# Mutating an antibody Fv against ribosomal protein uS15

The target is small ribosomal subunit protein uS15: MSITAERKAEVIKTSATKAGDTGSPEVQVAILSERITNLTAHFKTHTKDNHSRRGLLKLVSTRRSLLDYIKKKDEARYKALLEKHNIRR

The starting antibody Fv is: VH: EVKLVESGGGLVKPGGSLKLSCAASGFTFSKYWMSWVRQSPEKRLEWVAEVDQDGSDKYYPDTVTGRFTISRDNAKNILYLEMSSLRSEDTAMYYCTRARNAGYSDGDFAYWGQGTLVTVSA VL: DILLTQSPASLSASVGETVTITCRASENILIYTAWYQQKQGKSPQLLVYNLFVLYEGVPSRFSGSGSDTQFSLKINTLQPEDFGTYYCQHSSTYTVTFGGGTKLEIK

Predicted structure:
């Protein structure tokens, strides 16, 4: 588990674009960003875990795909997400 | 073969101006973020400018903001760096660089030119 | 801006040895890291990106790792062609920062 249920609920709440938003691209990017942070911290104590390294790369790729989708729809939303989550452009 | 060829370097006095060019070939220029990175005589690397695919978004560190302008001509496949109010600390080899991926940049530089030398001296 | 402290500044080693070069950041690192090799008189060349991913054509004796505020480059079984200068890099949303470099010399 790369994110607790309590933390996931908190991330959804702070990232929702409107009340009840649990699945928008913004919420999904926030959840992925939290999972990437947690998985990167995992390597402090598990430096040889190649399974988790592959998982990290999948998360980063999935987040990039969502960001590309958001960029096509609304460049201002895209730039705001990059800044909010410290994502390279 | 990706190829980046810088030109326009030279000797200039403090307060002067120069415009660097980078001729790009071997890839679809308009799909890639492009950057300038300089290397001081002490061999320190510093990123000094980057520009997105169509030239609309430009980024600089504080050390050069207001003095340097990056631009691109996608019809000619040329990247530019206009430098003004030059100082002795701007003396460096200036490299043209390309992002690893089309469409976005993770901030790493997969391709580098040979560099063009800029010397700022009284 | 994030400051990067690269260590050591210089390193002497023999062919066949294993060496590690480390970069420490002033803030928690993100995945957006890189390592470069620069040989005398040449432009830098990308070796590793995103903590541990080898760039195409880079020998498997190179490896990257990192977490929290630290990331490292390890070179197993040094070869004669590995001597040169190595630079780390970290990128934030809008800026790029390089470490000060490590000169790797033949002992």

The site spans a helical face of the target, including F43, K44, R53, L56, L57, V60, R63 and R64, and its C-terminal region, from E75 through L82 and E83 to the tail, N86 to R89. It mixes hydrophobic side chains with plenty of positive charge.

Binder residues are labelled VH or VL and numbered sequentially along each chain, without an antibody numbering scheme. All structures here are models, so every effect on binding is a prediction, not a measurement. Each round is compared with the parent sequence, the best design up to that point.

## VH W33Q

What happens when VH W33Q puts an amide in place of the CDR-H1 tryptophan? Predicted affinity is higher, and this variant becomes the parent sequence. Tryptophan packs against target R89, whereas glutamine hydrogen-bonds to it. A polar partner plausibly suits this charged terminal residue, even though VL S67 loses a hydrogen bond to the backbone of target K44.

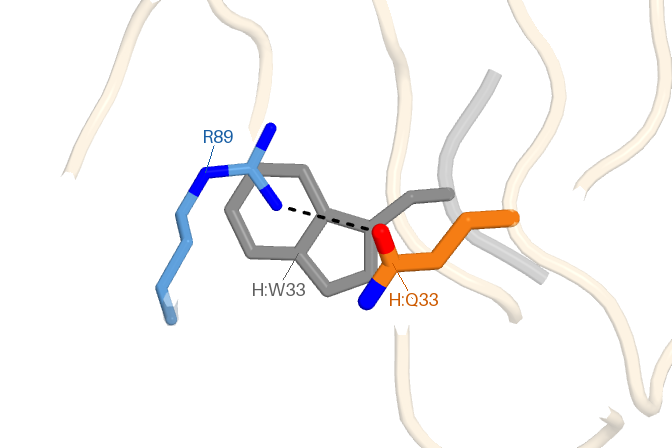
VH W33Q beside target R89, with the old side chain gray, the new one orange and target residues blue. Each close-up shows one of several predicted models, with close polar atoms joined by dashes; the discussion ignores those that don't recur across predictions.

## VH D106Y and VL F52Y

How do two new tyrosines fare, VH D106Y in CDR-H3 and VL F52Y in CDR-L2? Computed binding goes down sharply, and no reliable pose emerges. In the parent, VH D106 only grazes target R88, while VL F52 rests against target F43, R53, L56 and L57. Lost negative charge, added bulk or a hydroxyl on that largely hydrophobic patch could each be responsible.

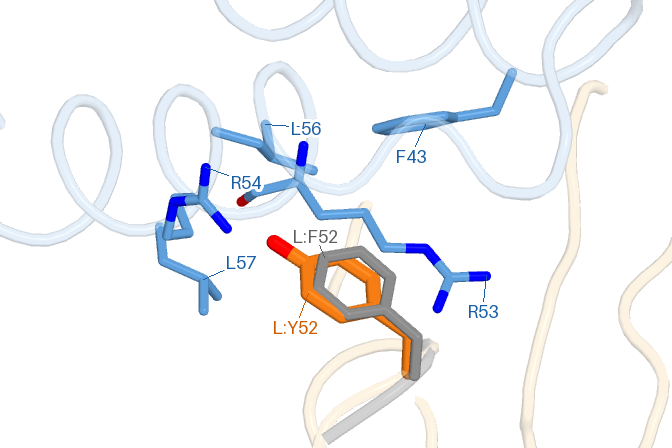
VL F52Y laid onto the parent's pose, with target F43, R53, L56 and L57.

## VH Y104D

What does an acid do in CDR-H3, with VH Y104D? Predicted affinity is essentially unchanged, so the parent stays. The tyrosine packs on target R64. Aspartate forms salt bridges with target R64 and K71 but also sits near target D68, so repulsion and lost packing may cancel the attraction.

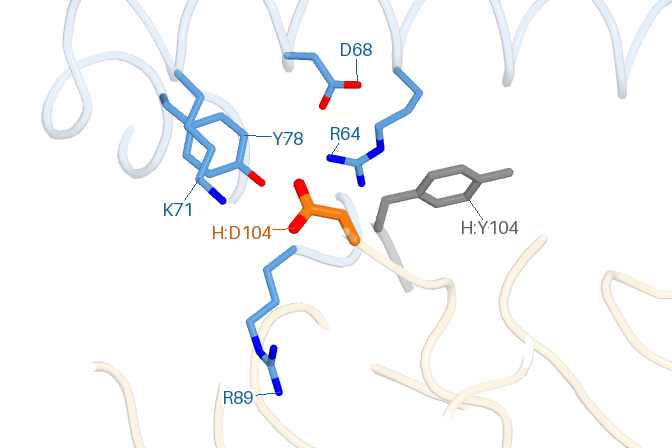
VH Y104D among target R64, D68, K71, Y78 and R89.

## VL Y32F and Y94N

What follows from pairing VL Y32F in CDR-L1 with VL Y94N in CDR-L3? The modelled interface deteriorates greatly. Phenylalanine still packs on target I87 and R88, but has no hydroxyl to bond with target R63. Asparagine keeps the hydrogen bond to target E83 while giving up the ring's packing on E83 and R89. Either loss may matter, and new hydrogen bonds from VL T93 do not compensate.

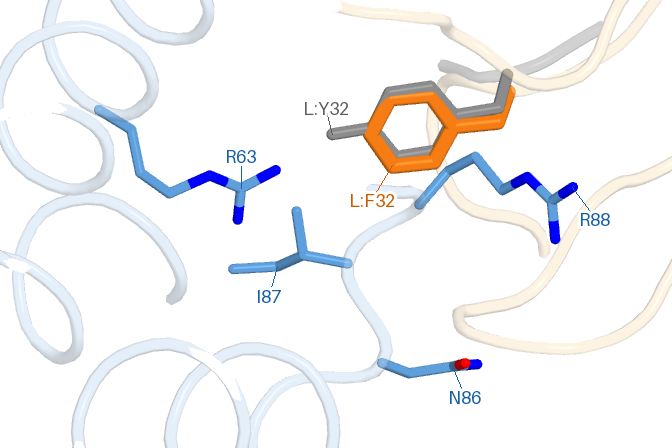
VL Y32F with target R63, N86, I87 and R88.

## VH S105G

How does VH S105G, which removes a CDR-H3 side chain, affect the design? Computed binding holds about level, and serine stays. Serine only brushes target R88 and R89; glycine does the same and also skims target R64. There seems to be little side-chain interaction to lose.

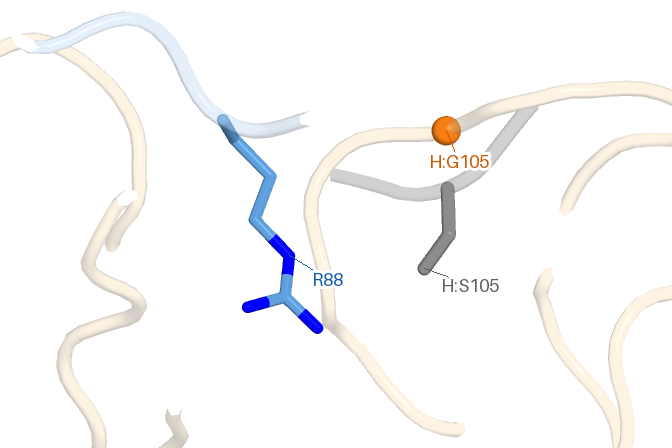
VH S105G near target R88.

## VL T93R and Y94S

What if CDR-L3 receives both VL T93R and VL Y94S? Predicted affinity is far lower. Threonine packs on target L82 and I87 and hydrogen-bonds to the I87 backbone. Arginine keeps the packing but loses that bond, while the new serine gives up tyrosine's contacts with target E83. VL S91 and S92 also lose interactions with target R88, suggesting that the loop's fit to the tail is disturbed.

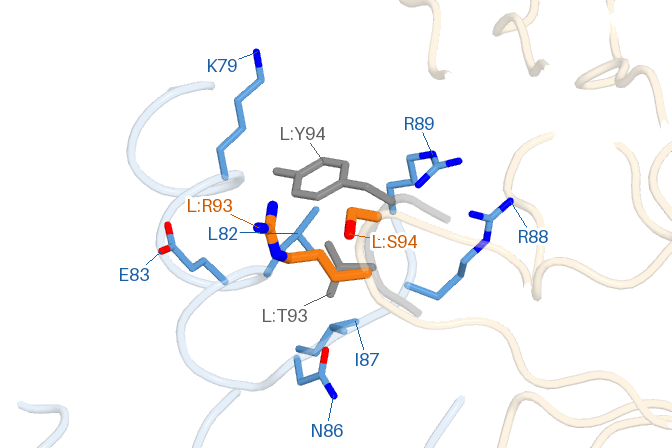
VL T93R and Y94S with target L82, E83 and N86 to R89.

## VL L30V

Does shortening a CDR-L1 side chain by VL L30V make a difference? The modelled interface is about as good as before, and leucine is retained. Leucine makes only glancing contact with target T37, T40, H85 and N86. The valine variant adds a backbone hydrogen bond to target T40, apparently worth little at this peripheral position.

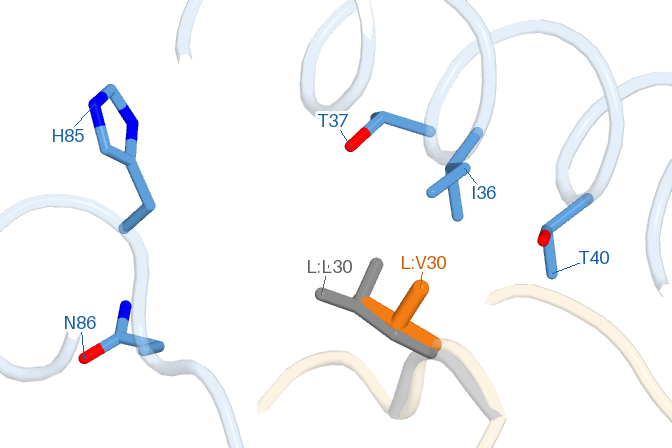
VL L30V near target T37, T40, H85 and N86.

## VL T93A

What is the effect of VL T93A on its own? Computed binding goes down. Alanine still touches target L82, and its backbone bonds to R89, but threonine's packing and hydrogen bond at target I87 disappear. Nearby, VL S92 and T95 lose backbone bonds to target R88, and VL Y94 loses its bond to target E83. The threonine side chain probably helps hold this whole network in place.

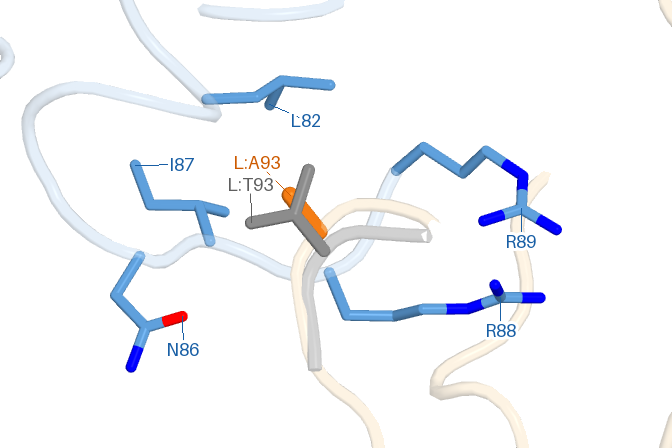
VL T93A with target L82, I87, R88 and R89.

## VH Y59E and VL T93L

Where does VH Y59E in CDR-H2, combined with VL T93L, lead? Predicted affinity is much lower, with no dependable model of the complex. VH Y59 normally packs on target R89, and leucine cannot supply the hydroxyl of VL T93. Both mutations alter contacts with the tail, so neither can be singled out.

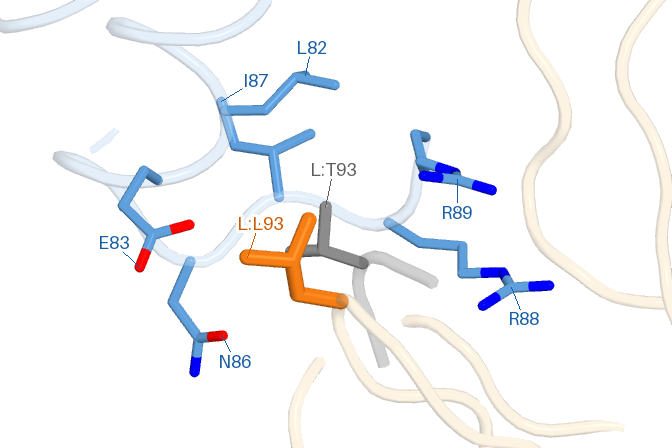
VL T93L with target L82, E83, I87 and R89.

## VL Y94S

And what does VL Y94S do alone? Computed binding hardly moves, and the parent is kept. Tyrosine's hydrogen bond to target E83 and its packing on E83 and R89 vanish, perhaps offset by new bonds from VH Q33 and VL Y32 to the tail's backbone. The ring therefore looks dispensable. This points to VL T93R as the likelier problem in the earlier pair, and more tentatively to VL Y32F in its pairing with Y94N.

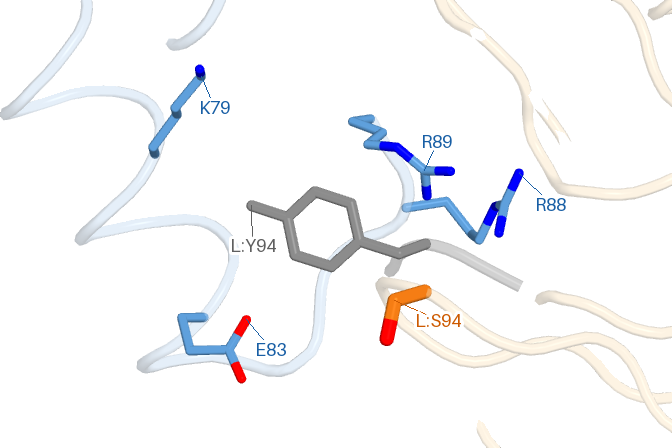
VL Y94S with target E83, R88 and R89.

## VL F52Y and Y94W

How do the aromatic swaps VL F52Y and VL Y94W work together? The modelled interface deteriorates. Tryptophan keeps the hydrogen bond to target E83 and extends its packing to K79. VL Y52 gains a bond to the backbone of target R53 but no longer packs on F43 or L57, and VL G64 and S92 lose their bonds to target R53 and R88. Poorer hydrophobic contact is a plausible cause, though neither mutation is tested alone.

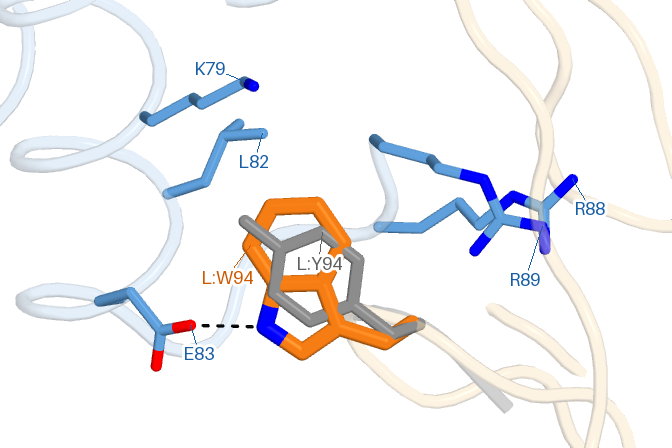
VL Y94W with target K79, E83 and R89.

## VH G107Q and VL Y32R

What comes of VH G107Q in CDR-H3 alongside VL Y32R? Computed binding goes down steeply, and the Fv finds no convincing placement. In the parent, VH G107 lies at the edge of target R88, and VL Y32 contacts target R63, I87 and R88. An arginine between two target arginines would be expected to repel them, and glutamine may also crowd the site.

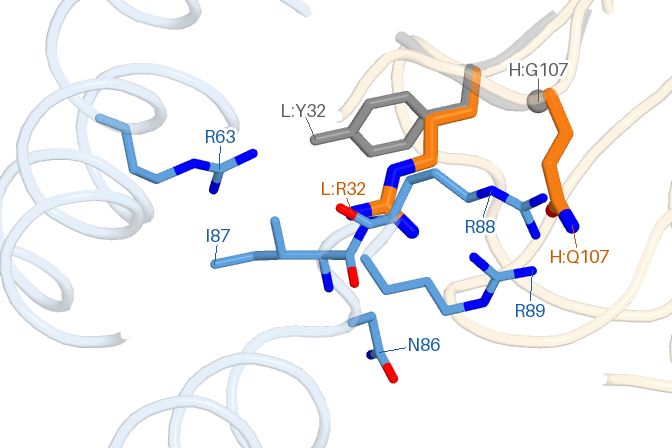
VL Y32R and VH G107Q laid onto the parent's pose, with target R63, I87 and R88.

## VL Y32W and S91R

What about VL Y32W together with VL S91R in CDR-L3? Predicted affinity is again far lower, with no trustworthy pose. Both original residues pack on target R88. Enlarging them may leave it too little room, while also adding positive charge and removing the hydroxyl that bonds to target R63.

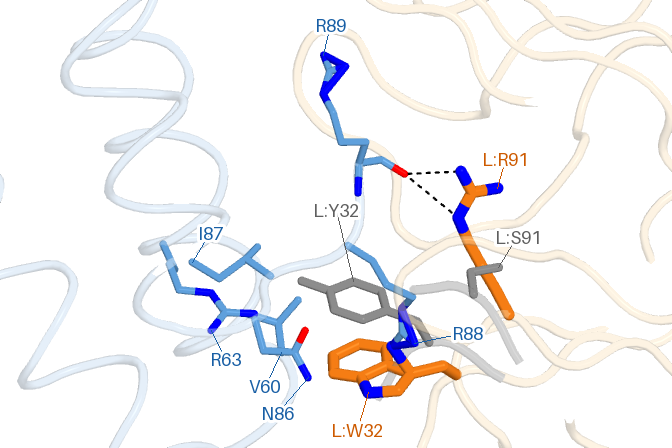
VL Y32W and S91R with target R63, I87 and R88.

## VL T93S and Y94R

How does CDR-L3 respond to VL T93S with VL Y94R? The modelled interface improves, and both mutations enter the parent sequence. Serine keeps a hydroxyl but trades threonine's contacts at target L82 and I87 for packing and hydrogen bonds at N86. Arginine replaces tyrosine's hydrogen bond and packing with a salt bridge to target E83. VH Q33 and S105 also gain bonds to the tail. Positive charge probably suits position 94 because it has an acidic partner, but the gain belongs to the pair.

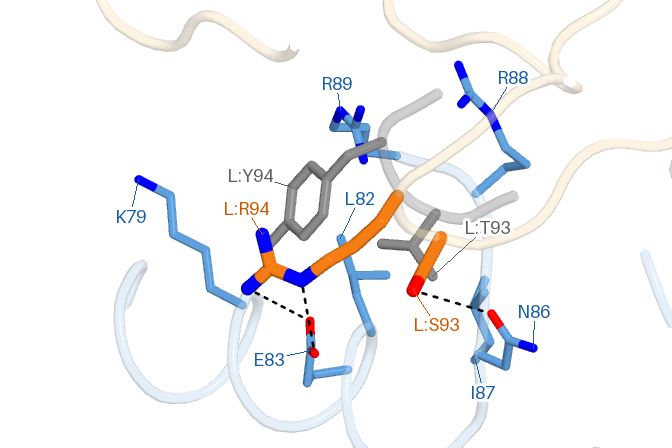
VL T93S and Y94R with target E83, N86, I87 and R89.

## VH D106A and VL V96Y

What does this parent make of VH D106A plus VL V96Y in CDR-L3? Computed binding goes down heavily, leaving no credible pose. Both original residues make only slight contact with target R88, so direct contacts explain little. Removing an acid or adding a ring near that arginine might disrupt its surroundings.

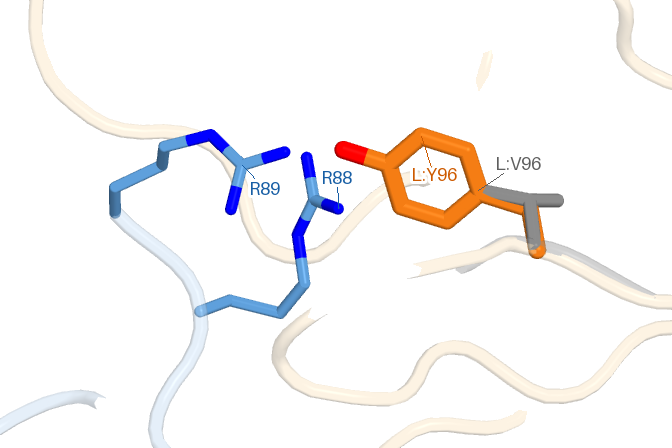
VL V96Y laid onto the parent's pose, with target R88 and R89.

## VH Y104D in the new parent

What does VH Y104D do in this background? Now predicted affinity is far lower, and tyrosine stays. Aspartate again replaces packing on target R64 with salt bridges to R64 and K71, close to target D68. It even adds a hydrogen bond to target Y78 and packing on R89. These contacts do not account for the drop, but the round shows that a mutation's predicted effect can depend on its parent.

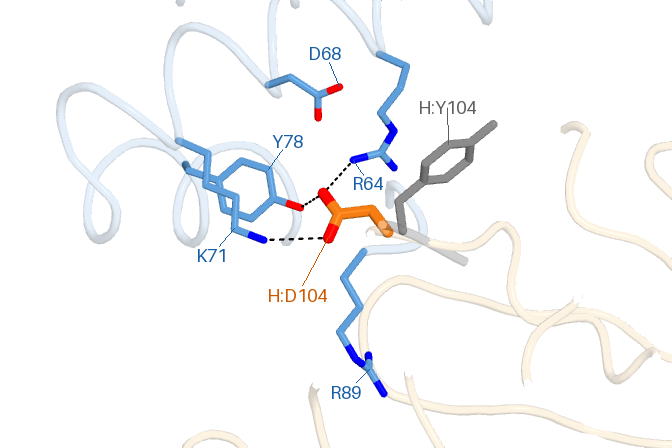
VH Y104D in the new parent, with target R64, D68, K71, Y78 and R89.

## The resulting design

The best design carries VH W33Q, VL T93S and VL Y94R: VH: EVKLVESGGGLVKPGGSLKLSCAASGFTFSKYQMSWVRQSPEKRLEWVAEVDQDGSDKYYPDTVTGRFTISRDNAKNILYLEMSSLRSEDTAMYYCTRARNAGYSDGDFAYWGQGTLVTVSA VL: DILLTQSPASLSASVGETVTITCRASENILIYTAWYQQKQGKSPQLLVYNLFVLYEGVPSRFSGSGSDTQFSLKINTLQPEDFGTYYCQHSSSRTVTFGGGTKLEIK

Its predicted affinity is far higher than that of the starting Fv, and its interface is modelled with moderate confidence.

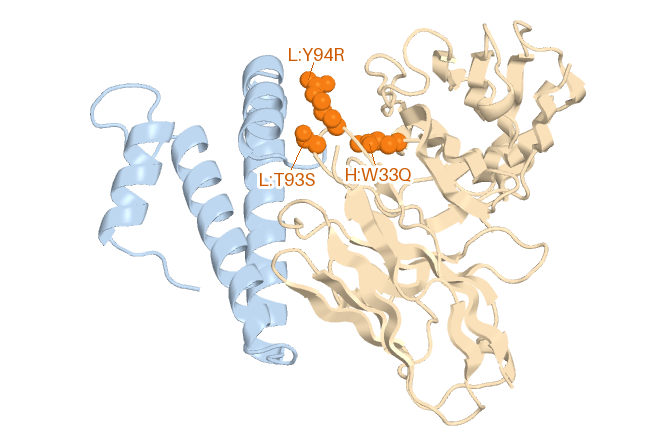
The whole final complex, with the target pale blue, the binder pale orange and side chains that differ from the start as orange spheres.

## What uS15 wants from a binder

The predictions favor a close, polar fit around the target's tail. That means glutamine at VH 33 for R89, and a small hydroxyl-bearing residue at VL 93, best seen as serine paired with VL R94 opposite target E83. VH E50 forms salt bridges with target R88 and R89, while VH Y59 and VL S91 pack against the tail. On the helical face, the models favor keeping VL F52 on the hydrophobic patch, flanked by VL I31 and V53, with VL Y32 linking target R63 to the tail and VH Y104 on target R64.

They argue against removing the hydroxyl at VL 93 and, from paired mutations only, against replacing VL Y32 or F52 or adding bulk and positive charge around target R88. An extra salt bridge is no guarantee of better computed binding, as VH Y104D shows even on this basic surface.